Interviewer: Which surface of the target, a bacterial DUF3303 domain-containing protein, does this 94-residue minibinder cover?

Target sequence: MLSQRKKQASMKFHISYEFAPESRNEIQAQFKETGGLPGEGVTMIGRYHAIEGLTGFILAESDDPIAIGKWMQEWTHSISFEIVPVVDDAGIAEVIG

Starting binder: SGEIEIKMNAVGVRKELSDEEIREVADELVEEYFGDEPGVKITLEFLENRVVYRLEFADSDDDDDNKRLVLLFFAFVRSLRRALKRRIRRKRRQ

Folding the sequences together gives this model.
């Protein structure tokens, strides 16, 4: 495949979450039911739950922050999120020069 | 076409802060992040054990501008969450 112009790169997101202990059973039930999977246009690179519970983070990739927001809002009845666009070492090297 | 709506929340904050305290912090940040964004609506809805932050704006033909506004909202939510946590920590010392 010939590349005559730079492709627009998908954006990566660090998504941290937390919830209260009293919400644990509701969240676990919804997670068991749905798998917590993203919708169309989002790739979940990984999801890591803190061993002590109540927190964790997701690394996701998408070119559509609306799709990220729609995915997270399925859980906002009981989970708080922080969503931060991030780059890897190659991406930060381009910023630094 | 139509409107784009994104909702995020702060769970448990109403147990620690009054609705007035939450609104004061949020209003300052809404002006900081969205004061120059005509056509963007940021609202707070106070529900039983959470506050919902809602972004609404008209879906435009400019996909990049739509995405920019959602990214700005993510930054706003992060800043607001951190500001509210700081306010809670200060109150707990009293």
């Amino acid at each position: 495949m010939l590349s005559q112009r730079k492709k627009q790169a998908s954006m990566k997101f660090h998504i941290s979450y937390e919830f209260a202990p009293e919400s644990r059973n509701e969240i676990q039930a919804q997670f068991k039911e749905t798998g917590g999977l993203p919708g169309e246009g989002v790739t979940m690179i990984g999801r890591y739950h803190a061993i002590e519970g109540l927190t964790g983070f997701i690394l996701a990739e998408s070119d559509d922050p609306i799709a990220i927001g729609k995915w997270m809002q399925e859980w906002t009845h009981s989970i708080s999120f922080e969503i931060v666009p991030v780059v890897d070492d190659a991406g930060i090297a381009e910023v630094i020069g | 076409s139509g409107e784009i709506e994104i909702k995020m929340n702060a769970v448990g904050v109403r147990k620690e802060l009054s609705d007035e305290e939450i609104r004061e912090v949020a209003d300052e940040l809404v002006e900081e992040y969205f004061g120059d964004e005509p056509g963007v609506k940021i609202t707070l809805e106070f529900l039983e054990n959470r506050v919902v932050y809602r972004l609404e704006f008209a879906d435009s033909d400019d996909d990049d501008d739509n995405k920019r506004l959602v990214l700005l909202f993510f930054a706003f939510v992060r800043s607001l969450r951190r500001a509210l946590k700081r306010r809670i920590r200060r109150k707990r010392r009293q």

Designer: A helix, the loop after it and the neighbouring strands. The binder's first strand runs along target residues I66 to S80, while its second helix covers a nonpolar patch around target F13 and P65 and reaches the acidic E18 and E82. All structures and outcomes here are computed predictions, not measurements.

Interviewer: The starting binder is the current lead. Does V11F+R81T make it less sticky?

Designer: No, it is predicted to be about equally sticky. Binder F11 spreads over target H77, S78 and I79 but loses a backbone hydrogen bond to S80. Binder T81 gives up the salt bridges to target E18 and E82. Gains may offset losses, or neither may matter much.

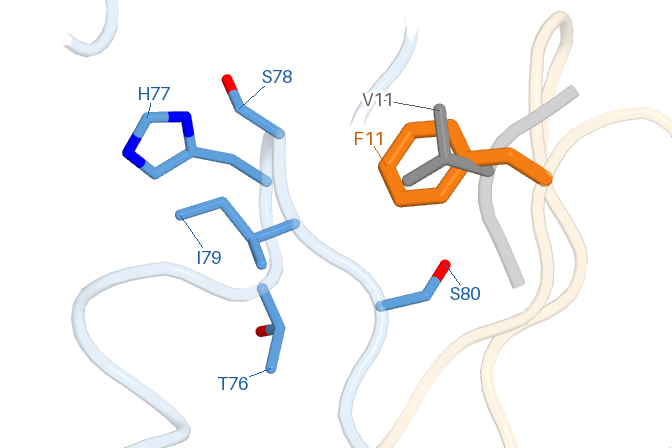
V11F beside target T76 to S80, with the old side chain gray, the new one orange and target residues blue. These views use one predicted model apiece and draw its polar contacts as dashes; the discussion ignores those that don't recur across predictions.

Interviewer: Is K67E+R78N a stronger binder than the current lead?

Designer: No, it is modelled as weaker. In the second helix, binder position 67 loses its hydrogen bond to the target's D63 backbone, and position 78 trades a salt bridge with target E82 for a bond to the I83 backbone. Removing positive charge near an acidic surface could hurt at either site.

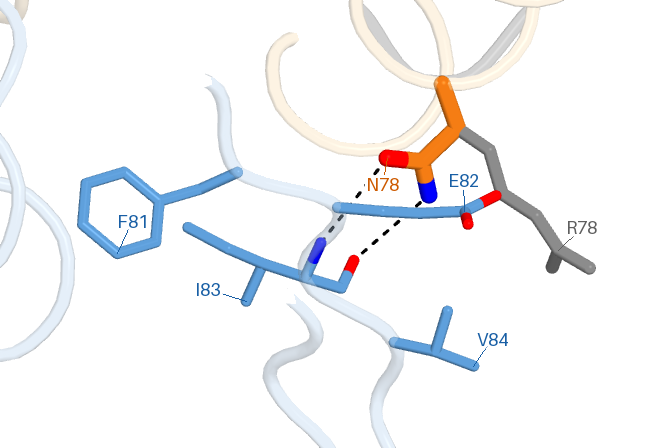
R78N beside target F81 to V84.

Interviewer: True or false: V11N+K67M would boost affinity.

Designer: False; predicted affinity goes down. Binder N11 adds hydrogen bonds to target S78 and S80, while M67 still rests on target P65 but cannot bond to D63. Both weaker variants remove the binder's charge at 67, which makes that loss a suspect.

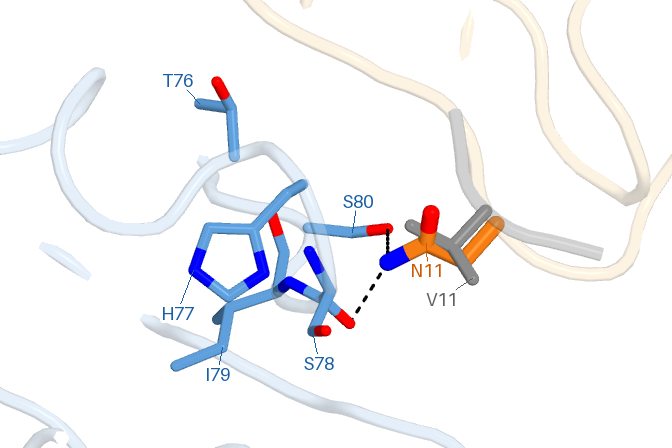
V11N beside target T76 to S80.

Interviewer: Could V11Q+R50Q cost the binder some grip?

Designer: No, the computed grip stays much as before. Binder Q11 keeps valine's contacts. On the third strand, binder Q50 bonds to the target backbone at H77 instead of T76, possibly an even exchange.

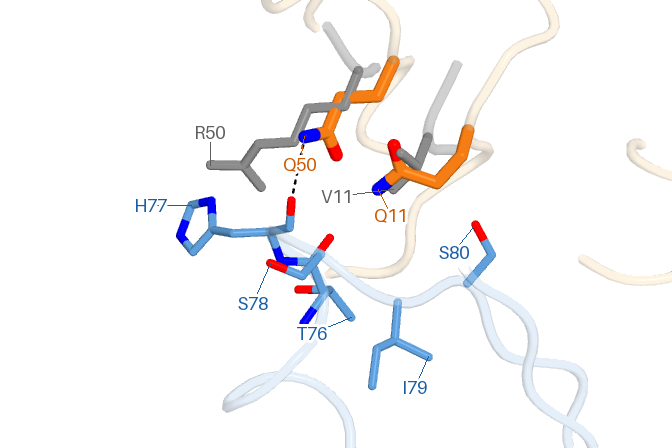
V11Q+R50Q beside target T76 to S80.

Interviewer: How does F74V+R82H fare against the current lead?

Designer: It is predicted to fare far worse. Binder F74 nestles among target F13, P65, I68, G69 and I83, whereas the smaller valine reaches only I83. Binder H82 loses the salt bridge to target E82, and some first-strand contacts go too. Underfilling the nonpolar patch is the likelier cause, though this trial cannot separate the two.

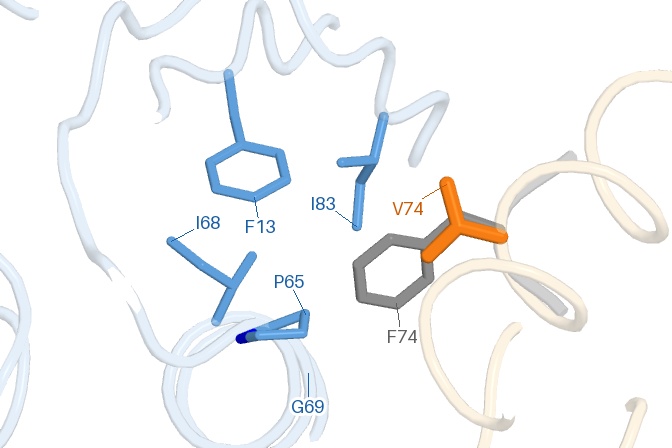
F74V among target F13, P65, I68, G69 and I83.

Interviewer: With A10I+R78K, does the binder become less sticky?

Designer: No, it is about as sticky in the model. Binder position 10 only grazes target S80 with either side chain. Binder K78 lies against target E82 and V84 without arginine's salt bridge, suggesting that bridge is dispensable.

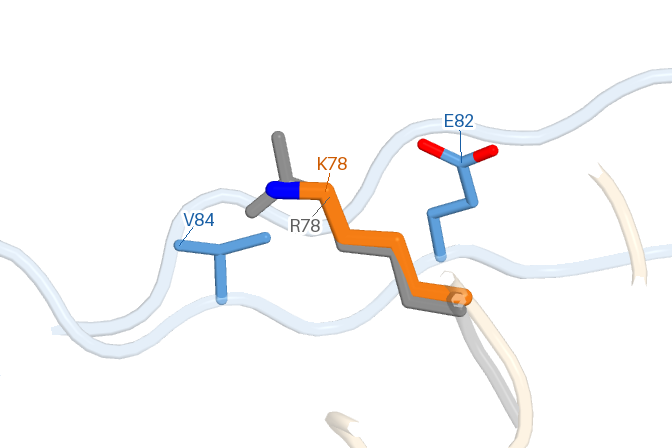
R78K beside target E82 and V84.

Interviewer: Is R50H+R81P a stronger binder?

Designer: No, it is predicted to be far weaker. Binder H50 lets go of target T76 and H77, binder P81 loses target E18 and E82, and the binder shifts. Since threonine at 81 is tolerated, proline may do additional harm by distorting the helix, as it lacks a backbone amide hydrogen.

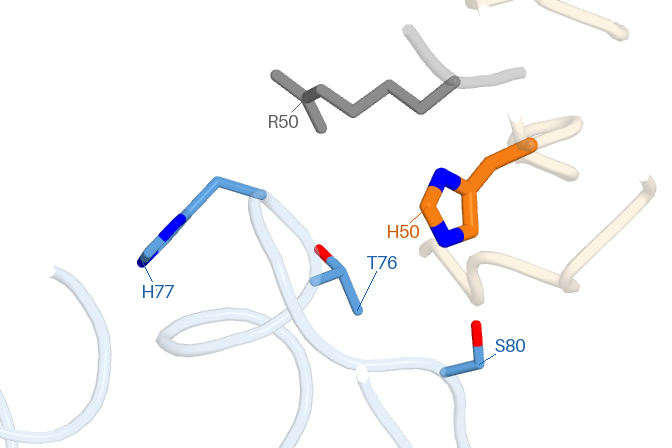
R50H beside target T76, H77 and S80.

Interviewer: True or false: R82K+K85H would raise affinity.

Designer: False; expected affinity stays about level. Both helix positions lose their salt bridges, to target E82 and E18 respectively, so these pairings appear to contribute little.

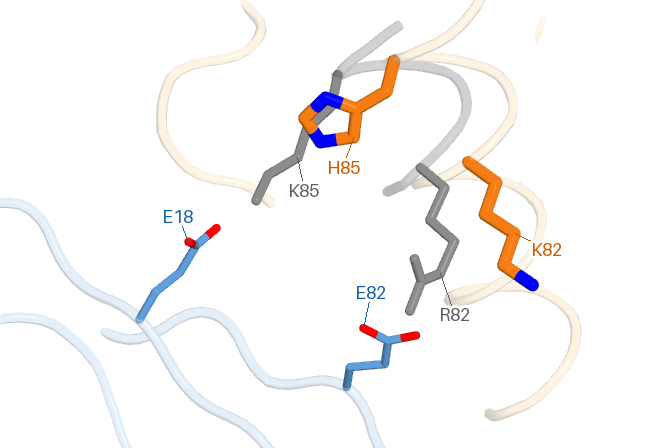
R82K+K85H with target E18 and E82.

Interviewer: Could R50I+K67R loosen the grip?

Designer: No, the modelled grip is essentially unchanged. Binder I50 touches target H77, and binder R67 lies against target M11 and P65, though both lose hydrogen bonds to the target backbone. This fits the idea that positive charge at 67 matters more than its particular bond.

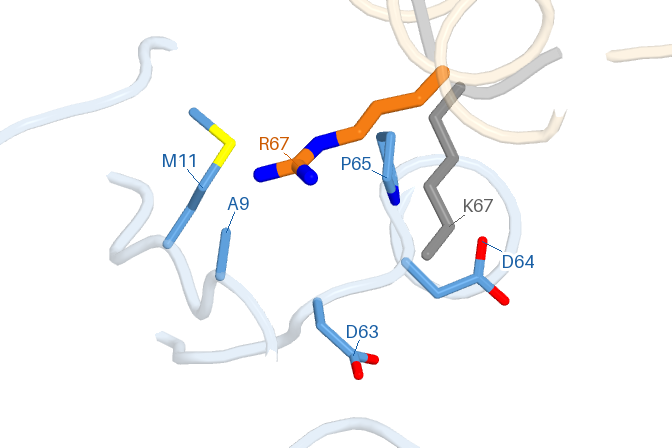
K67R near target M11, D63, D64 and P65.

Interviewer: How does R81Y+K85R fare?

Designer: Far worse, by prediction. Neither new side chain holds on to the target, the bridges they replace to target E18 and E82 vanish, and the binder sits differently. Losing bridges is tolerated in earlier trials, so the bulky tyrosine may fit poorly, or losing both positions' bridges together may be too much.

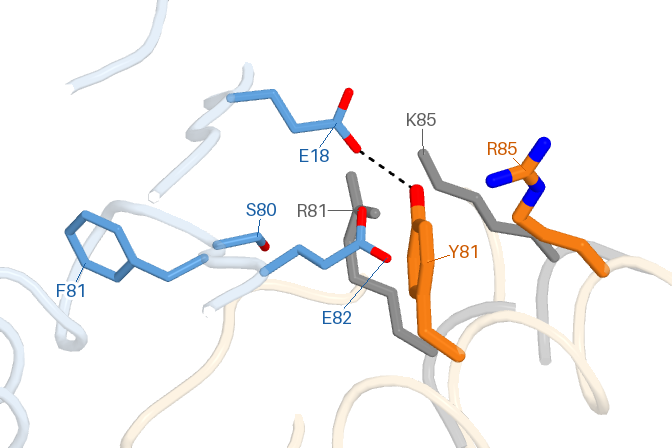
R81Y+K85R with target E18, S80, F81 and E82.

Interviewer: Does R50L+K85R make the binder less sticky?

Designer: No, it is predicted to be stickier, and it replaces the starting design as the current lead. Binder L50 keeps contact with target H77 but loses the bond to T76, while binder R85 preserves the bridge to target E18. Elsewhere, binder N9 gains a hydrogen bond to target S80 and binder K67 meets target D64, though other packing is lost. These mixed changes don't clearly explain the gain.

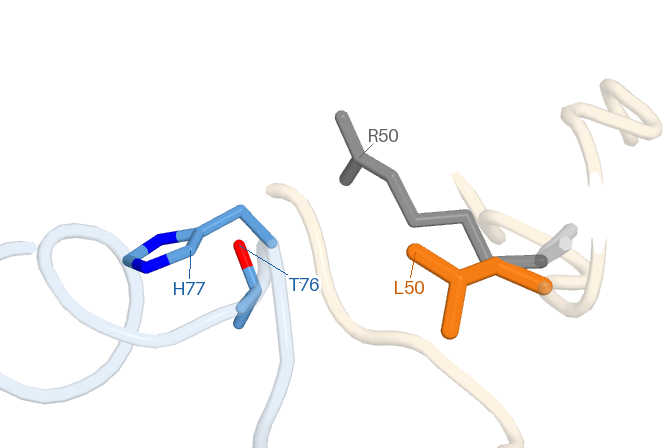
R50L beside target T76 and H77.

Interviewer: Is K7N+N9V stronger than that new lead?

Designer: Yes, it is computed to be stronger, and both mutations carry forward. Binder N7 adds a side-chain hydrogen bond to target Q73. Binder V9 sheds asparagine's side-chain bonds but keeps its contact with target T76 and backbone bond to S80. Valine favors strands and may steady this one, although either mutation could be responsible.

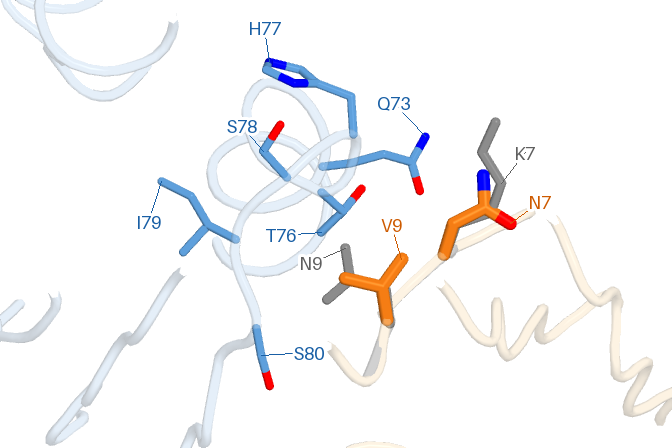
K7N+N9V beside target Q73 and T76 to S80.

Interviewer: True or false: A10S+V70W would boost affinity.

Designer: False; predicted affinity falls sharply, and the binder cannot be placed reliably, so its new contacts are unknown. In the current lead, binder A10 merely brushes target S80, while V70 sits against target P65 and I66. Tryptophan is plausibly too large for that spot.

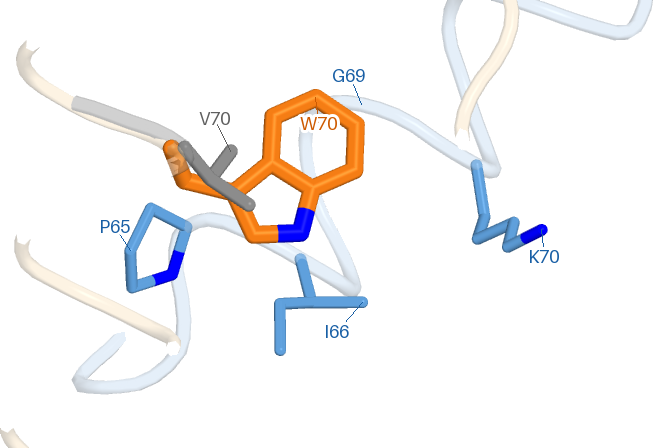
V70W laid onto the earlier design's pose, beside target P65, I66, G69 and K70.

Interviewer: Could I6L+L50R cost some grip?

Designer: No, the predicted grip tightens, and this becomes the current lead. Binder L6 covers target G69 and K70 just as isoleucine does. The restored R50 bonds to the target backbone at T76 and H77, and binder N7 gains a bond to target T76. That network may help, but arginine also leaves in an earlier improvement, so its value may depend on its neighbours.

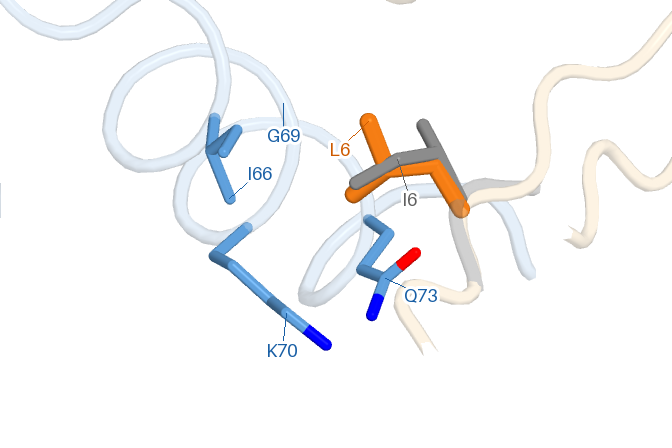
I6L beside target I66, G69, K70 and Q73.

Interviewer: How does G2E+E48P compare with the current lead?

Designer: It fares about equally in the prediction and is not kept. Both positions sit in binder loops, with no lasting contact with the target before or after.

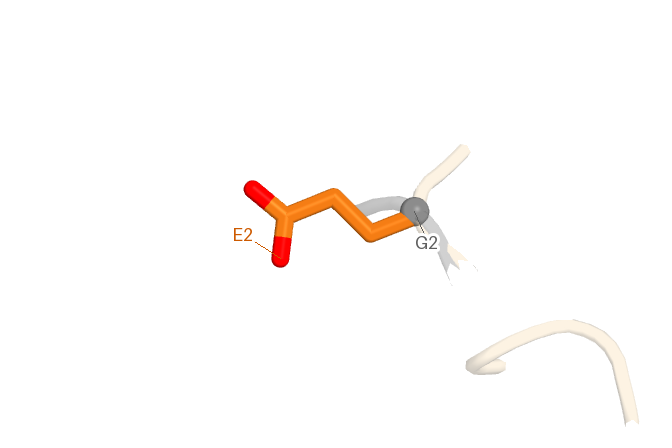
G2E, with no target residue close enough to draw.

Interviewer: With M8I+R78Y, does the binder become less sticky?

Designer: Yes, it is modelled as less sticky. Binder M8 reaches target M72, F81 and I83, whereas the shorter, branched isoleucine only skims that area. Binder Y78 keeps contact with target E82 and V84, which points toward position 8 as the cause without proving it.

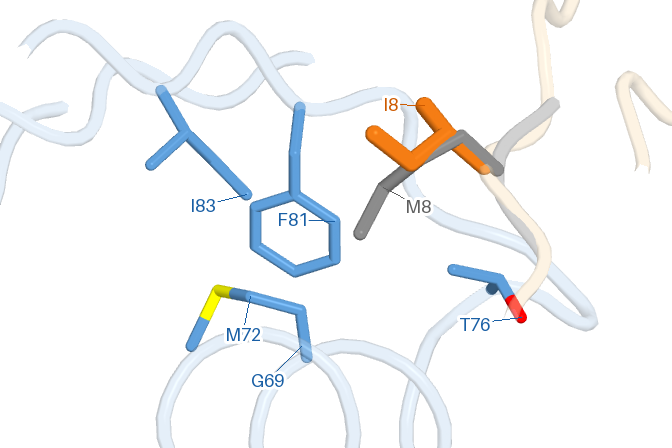
M8I near target M72, T76, F81 and I83.

Interviewer: Is E5Q+R78A a stronger binder?

Designer: No, it is predicted to be roughly equivalent, so the current lead stays. Binder Q5 loses the backbone bond to target K70, and binder A78 touches target E82 but no longer V84. A long, charged side chain at 78 seems unnecessary.

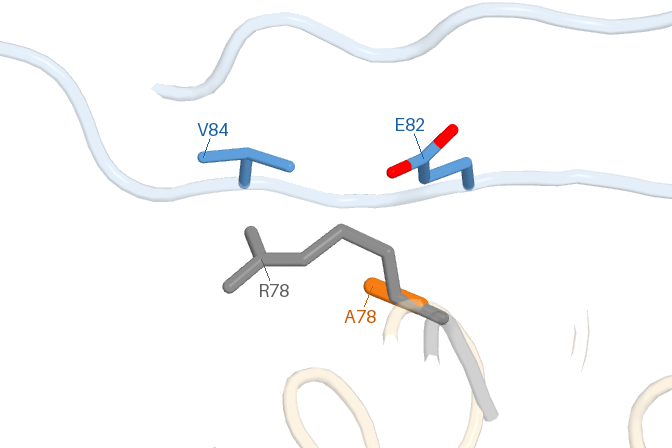
R78A beside target E82 and V84.

Interviewer: Which design is best overall?

Designer: The one carrying I6L+K7N+N9V+K85R, with position 50 back to arginine. It is predicted to bind far better than the start, with a confidently modelled interface.

Final binder: SGEIELNMVAVGVRKELSDEEIREVADELVEEYFGDEPGVKITLEFLENRVVYRLEFADSDDDDDNKRLVLLFFAFVRSLRRALRRRIRRKRRQ

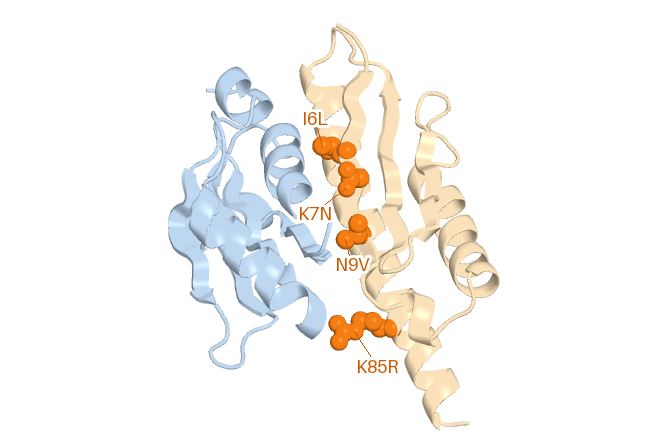
The final complex, with the target pale blue, the binder pale orange and side chains that differ from the start as orange spheres.

Interviewer: What does this target want from a binder?

Designer: The predictions favor a well-fitted nonpolar core: aromatic F74 on the target's F13, P65 and I83 patch, long, flexible M8 reaching target M72 and F81, and compact V70 against target P65 and I66. Binder L71 joins that core but is untested.

Along the first strand, they favor binder L6, hydrogen-bonding N7 and strand-forming V9, with R50 nearby bonding to the target's T76 and H77 backbone. Near the target's acidic residues, they favor a positive charge at binder 67 and accommodate arginines at 81 and 85, though individual salt bridges often appear expendable.

They argue against shrinking binder 74, shortening and branching 8, enlarging 70, removing the positive charge at 67, or placing proline or tyrosine at 81. Because the mutations come in pairs, each of these preferences remains an inference.